# Substitutions in a nanobody against a Pseudomonas histidine kinase

The target was a histidine kinase from Pseudomonas.

Target sequence: MSRNNIQQLQGTEAWYSLLQDRAALLANPGAHHSVLITEARKLYSGNTIDRDELSDMLEQADGALSYAVEALLDGHESD

Starting nanobody, numbered sequentially rather than by an antibody scheme: EVQLVESGGGVVQPGGSLRLSCVASRIDIKYNLMAWYRQTPGNQRDWLATIATETFLRYADSVKGRFTVSRDNAKNTVYLQMNSLRPEDTALYYCRDVTNKYWGQGTLVTVSS

Computed backbone of the complex, before any changes:
Amino acid sequence: MSRNNIQQLQGTEAWYSLLQDRAALLANPGAHHSVLITEARKLYSGNTIDRDELSDMLEQADGALSYAVEALLDGHESD
Amino acid sequence: EVQLVESGGGVVQPGGSLRLSCVASRIDIKYNLMAWYRQTPGNQRDWLATIATETFLRYADSVKGRFTVSRDNAKNTVYLQMNSLRPEDTALYYCRDVTNKYWGQGTLVTVSS
């Protein structure tokens, strides 16, 4: 494997770990979403991911935000 | 201490408009999940609208198309623009930081002829 392929796997793996960090997401969904967006764009501008992968990652970050919003609103619906 | 202070409530005729403000102090709401609720006597608080980001906005069906939530981060303020008001919109309106579980004290809106 080339050095660039190893760096891509490490950077993308770190990003997906952020995506899956439910505790951080639920603690502050907007802030966590902002981090996910910023880090995905850094990976794109550093040529670690291509445009299609960037688009997929931004979509997943939006999905995570939507999930967290619904979870927090459902938990406080009556109170 | 953290405070959410609503203002802009009042008496308005049916079909009228009001703009509510919620100013936050001692907490930065830029990335926070902020919401508006309302409450009538003898009932629980009803969710109306949520803003999480500038492009993530959600509304209850009862107010969709009539109410708009927005945020001005420079003023640390959330707004609720209420148009085409109806007598059933009469309620105490609350701002909430859903993430940190803070409530404002409420502002009264009365819609009557």
């Amino acid at each position: 494997m080339s050095r660039n392929n190893i760096q891509q796997l490490q950077g993308t793996e770190a990003w997906y770990s952020l995506l899956q960090d439910r505790a951080a997401l639920l603690a502050n969904p907007g802030a966590h979403h902002s981090v996910l967006i910023t880090e995905a764009r850094k990976l794109y501008s550093g040529n670690t991911i291509d445009r299609d992968e960037l688009s997929d990652m931004l979509e997943q970050a939006d999905g995570a935000l939507s999930y967290a919003v619904e979870a927090l609103l459902d938990g406080h619906e009556s109170d | 201490e953290v405070q959410l202070v609503e203002s802009g409530g009042g008496v308005v005729q049916p079909g009228g408009s009001l703009r509510l403000s919620c100013v936050a102090s001692r907490i930065d709401i830029k990335y926070n999940l902020m919401a508006w609720y309302r409450q009538t006597p003898g009932n629980q608080r009803d969710w109306l609208a949520t803003i999480a980001t500038e492009t993530f906005l959600r509304y209850a069906d009862s107010v969709k198309g009539r109410f708009t939530v927005s945020r001005d981060n420079a003023k640390n303020t959330v707004y609720l623009q209420m148009n085409s008001l109806r007598p059933e919109d009469t309620a105490l309106y609350y701002c909430r930081d859903v993430t940190n579980k803070y409530w404002g004290q409420g502002t009264l809106v009365t819609v009557s002829s």

All structures and effects described here are model-based predictions, and none was tested experimentally.

## L33Y+T53L+F56W

Engineered into the starting nanobody, L33Y+T53L+F56W was predicted to loosen binding greatly. Originally, binder Leu33 in CDR1 rested on target Val69 and Leu72, and binder Phe56 in CDR2 covered Leu65, Ser66 and Val69 on the same target helix. Binder Thr53 made only marginal contact. The mutant could not be placed reliably, possibly because three larger side chains crowded the interface.

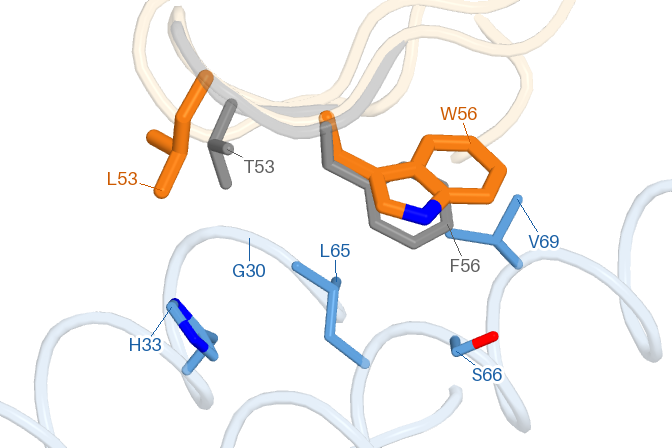
F56W and T53L laid onto the earlier pose, with old side chains gray, new ones orange and target residues, including Leu65 and Val69, blue. In every panel, a dashed line is a polar contact in that particular model; only those that persist from model to model count as bonds in the text.

## N32T+L33I+F56G

In the model, N32T+L33I+F56G rendered the binder far less sticky toward the target. No dependable binding geometry emerged. Binder Asn32 had only grazed target Asn28, so the other substitutions were likelier causes: glycine removed the ring that lay against the helix, and isoleucine moved the branch at position 33 closer to the backbone.

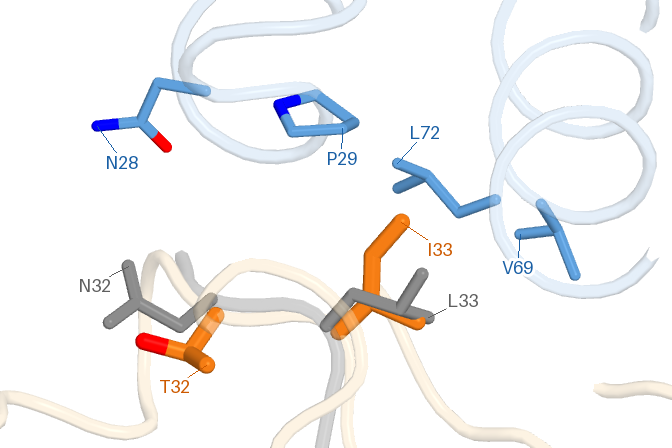
L33I and N32T near target Asn28, Val69 and Leu72.

## T50F+A52D+R96H

With T50F+A52D+R96H applied, predicted binding was reduced. Binder Ala52 had packed against target Leu65, whereas Asp52 hydrogen-bonded to the backbone of target Gly30. Binder Phe50 barely reached target Leu73, where threonine had packed, although His96 kept arginine's hydrogen bond to target His76. The nanobody shifted, and its Tyr31 lost packing on target Gly30, Ala31 and Ser34. New polar contacts apparently did not repay the lost packing.

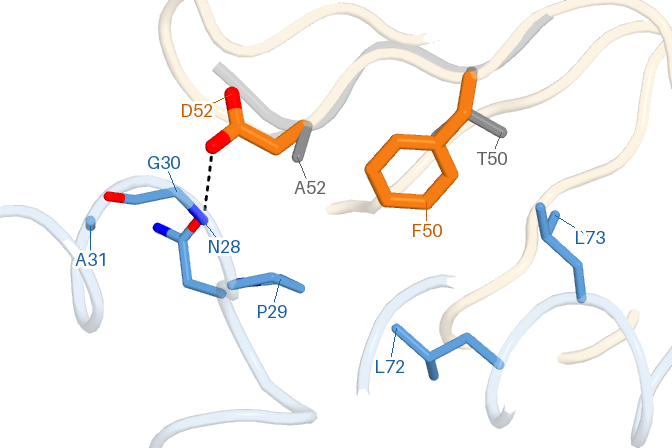
A52D and T50F near target Gly30 and Leu73, with the old binder laid onto the new pose.

## L33A+T99V+K101G

Bearing L33A+T99V+K101G, the binder was expected to bind less strongly. Its short Ala33 only brushed target Val69 and no longer reached Leu72, while Gly101 gave up lysine's packing on target His76. Binder Val99 exchanged threonine's contact with target Asn28 for packing on Pro29 and a backbone hydrogen bond to His76. The two truncations probably outweighed these additions.

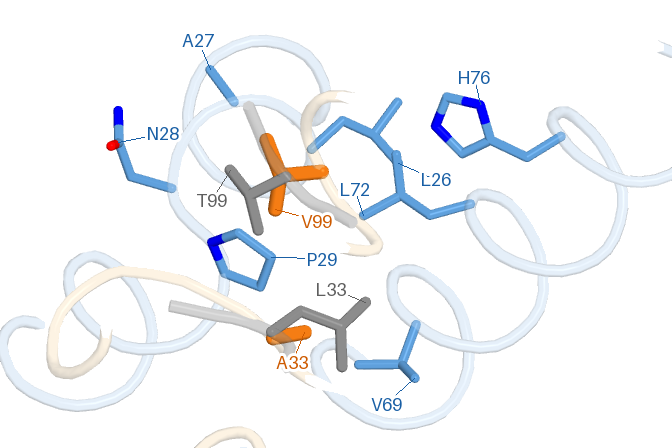
T99V and L33A near target Pro29, Val69, Leu72 and His76.

## Y31D+N32S+L33E

Introducing Y31D+N32S+L33E sharply loosened modelled binding. Binder Tyr31 had lain against target Gly30, Ala31 and Ser34, with a backbone hydrogen bond to Gly30. The mutant had no trustworthy pose to compare. Glutamate at position 33 would, however, bring a charge against target Val69 and Leu72, which could not compensate for the water it would shed.

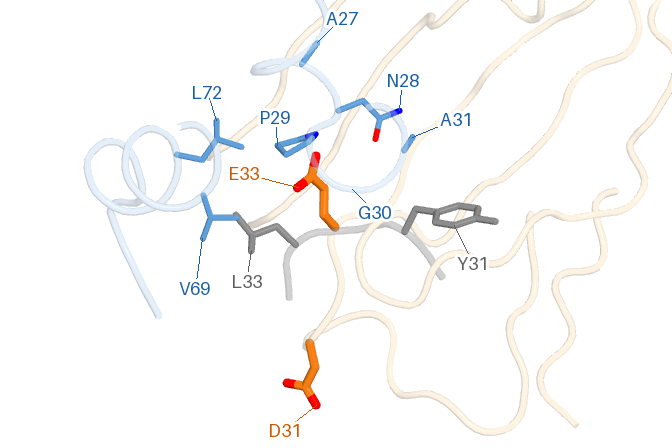
L33E and Y31D near target Gly30, Ala31, Val69 and Leu72.

## T50A+R58Y+T99V

T50A+R58Y+T99V made the binder stickier in the prediction, and this mutant replaced the starting nanobody as the working design. Binder Arg58 had scarcely touched target Ser66; Tyr58 hydrogen-bonded to it and packed on both Ser66 and Val69. Binder Ala50 retained contact with target Leu73, while position 99 moved from target Asn28 to the nonpolar Ala27 and Leu72. Binder Phe56 also traded target Ser66 for His33 and Asp62. Better coverage of the helix plausibly helped, although no substitution was tested alone.

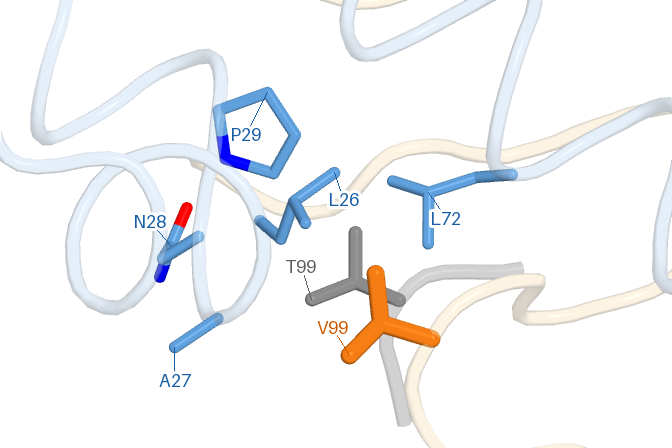
T99V near target Ala27, Asn28 and Leu72.

## N32Q+L33Q+K101N

With N32Q+L33Q+K101N added to the new working design, computed binding was reduced. Binder Gln33 lay against target Pro29, abandoning leucine's contacts with Val69 and Leu72, and binder Val99 also lost Leu72. Gln32 and Asn101 offered little contact. Two new hydrogen bonds to the target backbone formed elsewhere, but seemingly could not replace the hydrophobic packing.

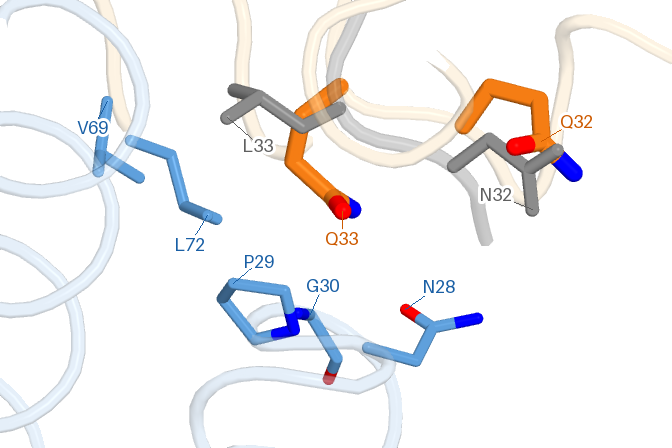
L33Q and N32Q near target Pro29, Val69 and Leu72.

## Y31F+L33F+A52S

Carrying Y31F+L33F+A52S, the nanobody was predicted to bind much less strongly. No reliable complex was obtained. Phenylalanine kept binder position 33 hydrophobic, but its ring may have fitted target Val69 and Leu72 poorly. Removing a hydroxyl beside target Ala31 at position 31, or adding one near target Leu65 at position 52, could also have contributed.

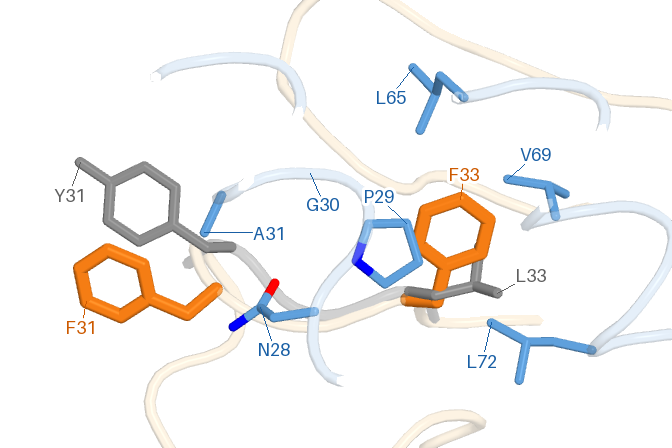
L33F and Y31F laid onto the earlier pose, near target Ala31, Val69 and Leu72.

## L33I+Y58S+V99L

Engineered into the working design, L33I+Y58S+V99L greatly loosened predicted binding. Binder Ser58 kept none of tyrosine's contacts with target Ser66 and Val69, suggesting that a hydroxyl was of little use without the ring's reach. Binder Ile33 still met target Val69, but both it and Leu99 packed on target Pro29 and no longer on Leu72.

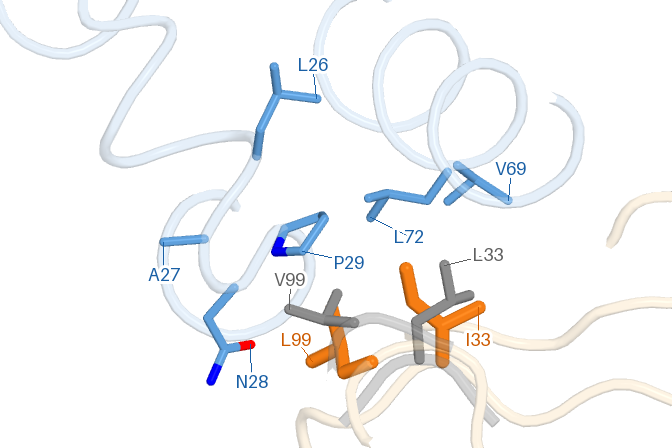
V99L and L33I near target Asn28, Pro29, Val69 and Leu72.

## L33F+Y58D+R96I

L33F+Y58D+R96I left the modelled binder far less sticky. Its Phe33 retained target Val69 and Leu72 and added Leu73, so a ring could be accommodated here. However, binder Asp58 lost all steady contact, and Ile96 only skimmed target His76, where arginine had packed. Losing the aromatic side chain at position 58, as in the preceding mutant, was a plausible cause.

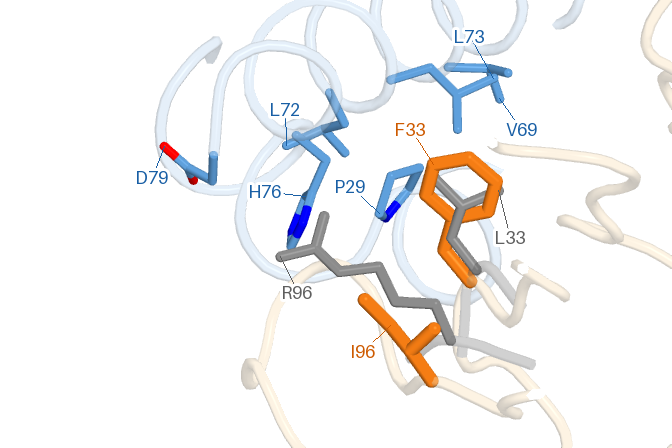
L33F and R96I near target Val69, Leu72, Leu73 and His76.

## F56Y+R96Y+V98W

With F56Y+R96Y+V98W applied, expected binding fell steeply. Binder Tyr56 gained a hydrogen bond to target Asp62 but lost His33. Binder Tyr96 stayed on target His76, which Trp98 also reached while keeping valine's contacts with target Leu72 and Leu73. Packing was lost between binder Tyr58 and target Ser66, and between binder Val99 and target Leu72. These mixed changes did not explain so large a decline.

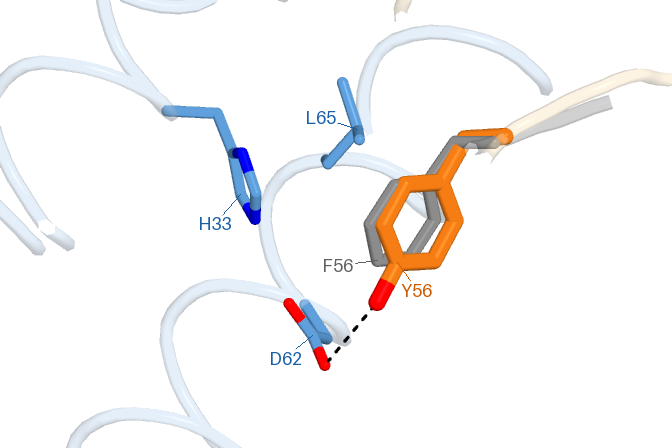
F56Y near target His33, Asp62 and Leu65.

## L33M+A52L+R96K

Bearing L33M+A52L+R96K, the binder was computed to bind far more weakly. Its position on the target was uncertain. Methionine replaced the branched leucine on target Val69 and Leu72, leucine added bulk near target Leu65, and lysine replaced the arginine on target His76. Each substitution preserved hydrophobicity or charge, which suggested that shape mattered too.

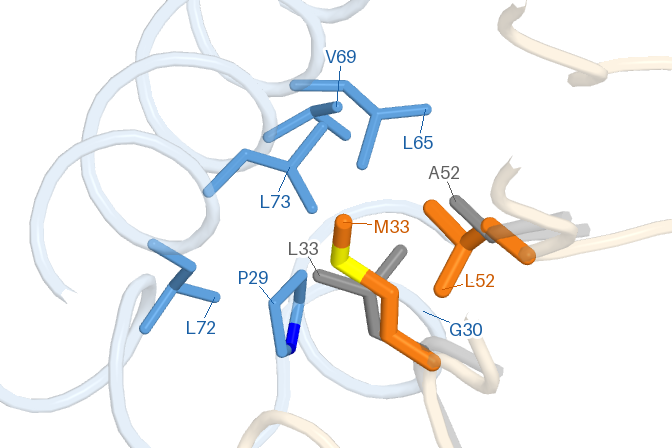
L33M and A52L near target Leu65, Val69 and Leu72.

## Y31W+F56P+R96N

Built into the working design, Y31W+F56P+R96N roughly preserved predicted binding, but was not carried forward. Binder Trp31 extended tyrosine's packing on target Ala31 to Gly30 and Ser34, and made a backbone hydrogen bond with Gly30. Binder Pro56 kept target Asp62 and Leu65 but lost His33, while binder Asn96 let go of target His76. Gains and losses may have balanced; neither Phe56 nor Arg96 was indispensable in this combination.

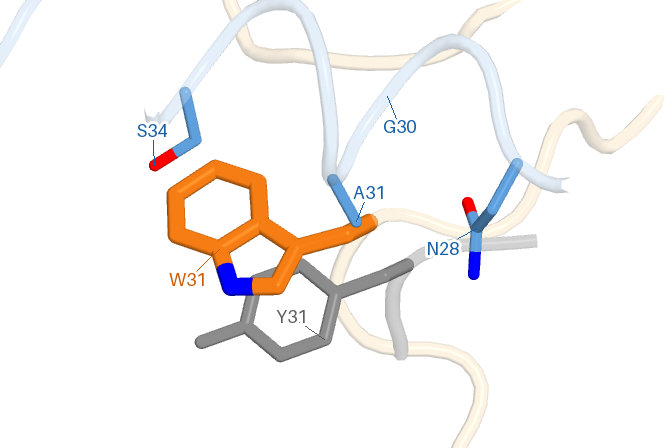
Y31W near target Gly30, Ala31 and Ser34.

## A52V+T53L+K101E

A52V+T53L+K101E was predicted to render the binder stickier, and all three substitutions entered the working design. Binder Ala52 and Thr53 had made only glancing contacts. Val52 now packed on target Leu65 and Leu53 on target Gly30, consistent with larger nonpolar groups filling spare room. Binder Glu101 made no steady contact where lysine had grazed target Asp79, leaving its contribution unclear.

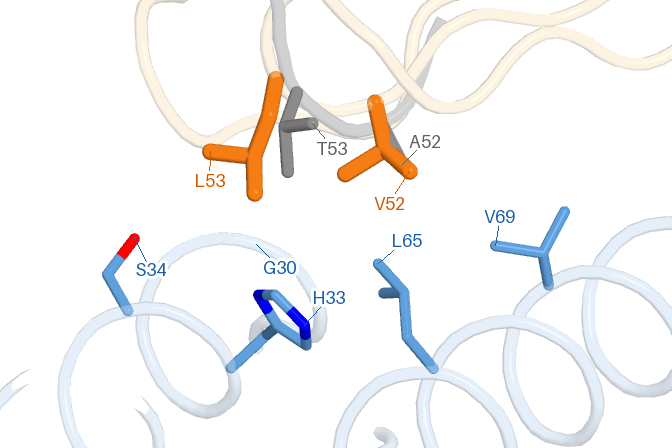
A52V and T53L near target Gly30, His33 and Leu65.

## Y31N+Y58F+V98L

With Y31N+Y58F+V98L applied, modelled binding was enhanced, and the mutant became the working design. Binder Phe58 packed on target Ser66 and Val69 without tyrosine's hydrogen bond, implying that the ring mattered more than the hydroxyl. Binder Leu98 met target Leu72 as valine had, Asn31 gave up target Gly30 and Ala31, and Val99 moved from target Leu72 to Asn28. The contacts alone did not account for the improvement.

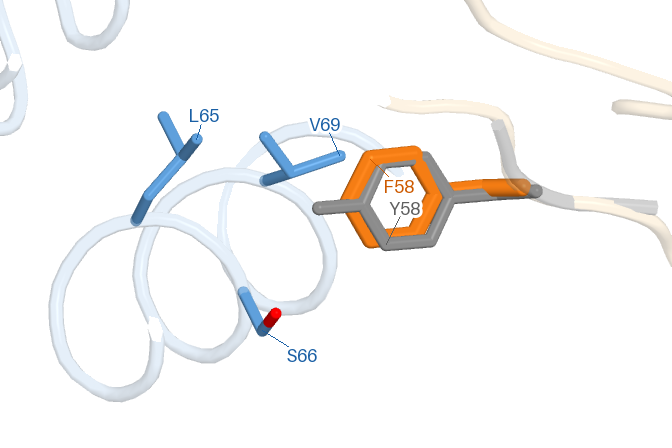
Y58F near target Leu65, Ser66 and Val69.

## L53I+F56D+L98S

Carrying L53I+F56D+L98S, the binder was expected to bind much less strongly. The model gave no credible pose. Binder Leu53 had contacted target Gly30 and His33, Phe56 had covered target His33, Asp62 and Leu65, and Leu98 had met target Leu72. Aspartate and serine probably sacrificed hydrophobic packing, and binder Asp56 may also have been repelled by target Asp62.

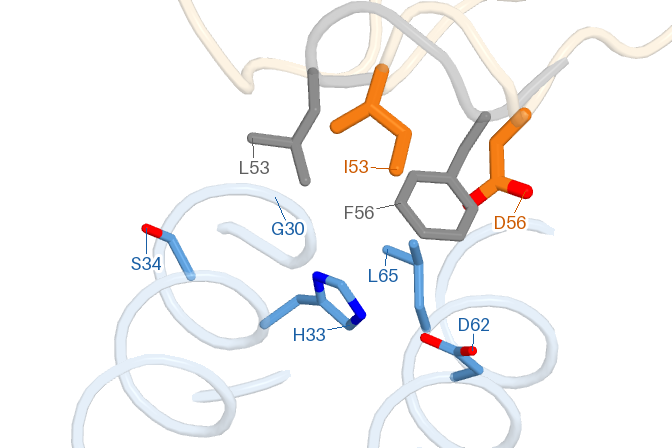
F56D and L53I near target His33, Asp62 and Leu65.

## N32Y+R96Y+V99N

Introduced into the working design, N32Y+R96Y+V99N greatly loosened computed binding. Binder Tyr32 packed on target Asn28, which asparagine had only brushed, and binder Tyr96 remained on target His76. Binder Asn99 replaced valine's packing on target Asn28 with faint contacts from Leu26 to Pro29. These modest changes left the large loss unexplained, although both mutants containing Tyr96 fared poorly.

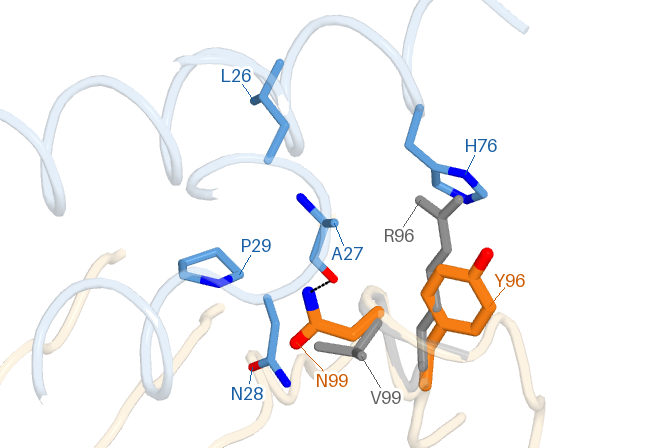
V99N and R96Y near target Asn28, Pro29 and His76.

## L53T+F58R+L98V

L53T+F58R+L98V, which restored three starting residues, made the binder less sticky in the model. Binder Thr53 lost leucine's contacts with target Gly30 and His33, whereas Val98 still reached target Leu72. Binder Arg58 hydrogen-bonded to target Ser66 but lacked the ring's packing, and binder Phe56 slipped off target His33 and Asp62. Hydrogen bonding again appeared a poor exchange for nonpolar contact.

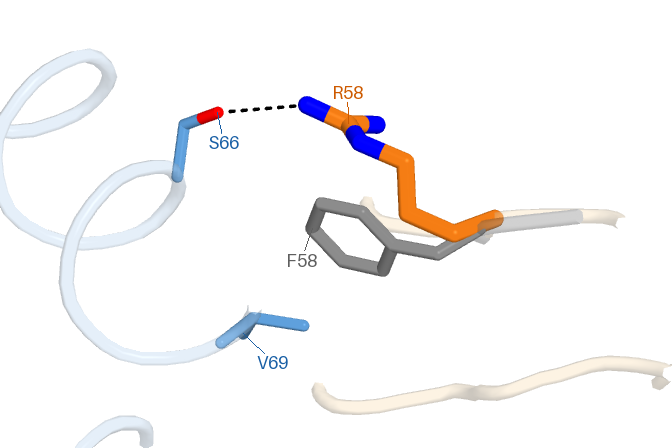
F58R near target Ser66 and Val69.

## Y31N+T50A+A52V+T53L+R58F+V98L+T99V+K101E

The best design combined these eight substitutions. It was predicted to bind far better than the starting nanobody, and its interface was modelled with confidence.

Final sequence: EVQLVESGGGVVQPGGSLRLSCVASRIDIKNNLMAWYRQTPGNQRDWLAAIVLETFLFYADSVKGRFTVSRDNAKNTVYLQMNSLRPEDTALYYCRDLVNEYWGQGTLVTVSS

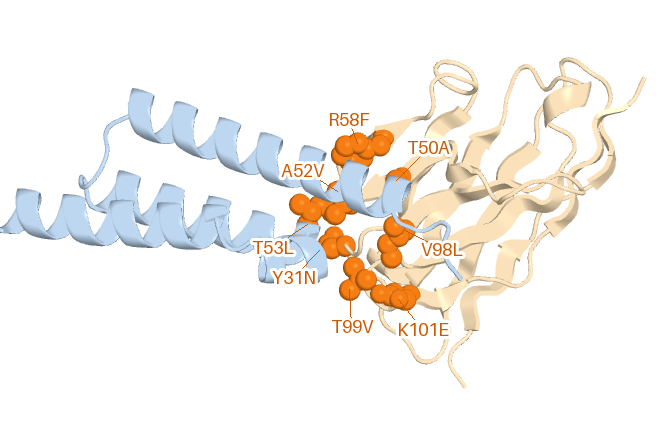
The final complex, with the target pale blue, the binder pale orange and side chains that differ from the start as orange spheres.

The predictions favored mainly nonpolar coverage of the target helix bearing Leu65, Val69, Leu72 and Leu73. Because substitutions came in groups, each positional preference remained an inference. On the binder, leucine suited position 33, against target Val69 and Leu72; every mutant replacing it did worse. Position 58 was best served by phenylalanine or tyrosine over target Ser66 and Val69. Phenylalanine suited position 56, across target His33, Asp62 and Leu65, although proline was tolerated once.

Around this core, the predictions favored small to medium aliphatic binder residues: Ala50 alongside framework Trp47 on target Leu73, Val52 on target Leu65, Leu53 on target Gly30 and His33, Leu98 on target Leu72, and Val99 on target Asn28. Binder Tyr37 and Arg96 covered target His76, while positions 31 and 101 needed no steady contact. The predictions argued against acidic residues at binder positions 33, 52, 56 and 58, very small ones at 33, 56 and 58, new aromatic bulk at 33, 50, 96 and 98, and hydrogen bonds gained at the expense of packing.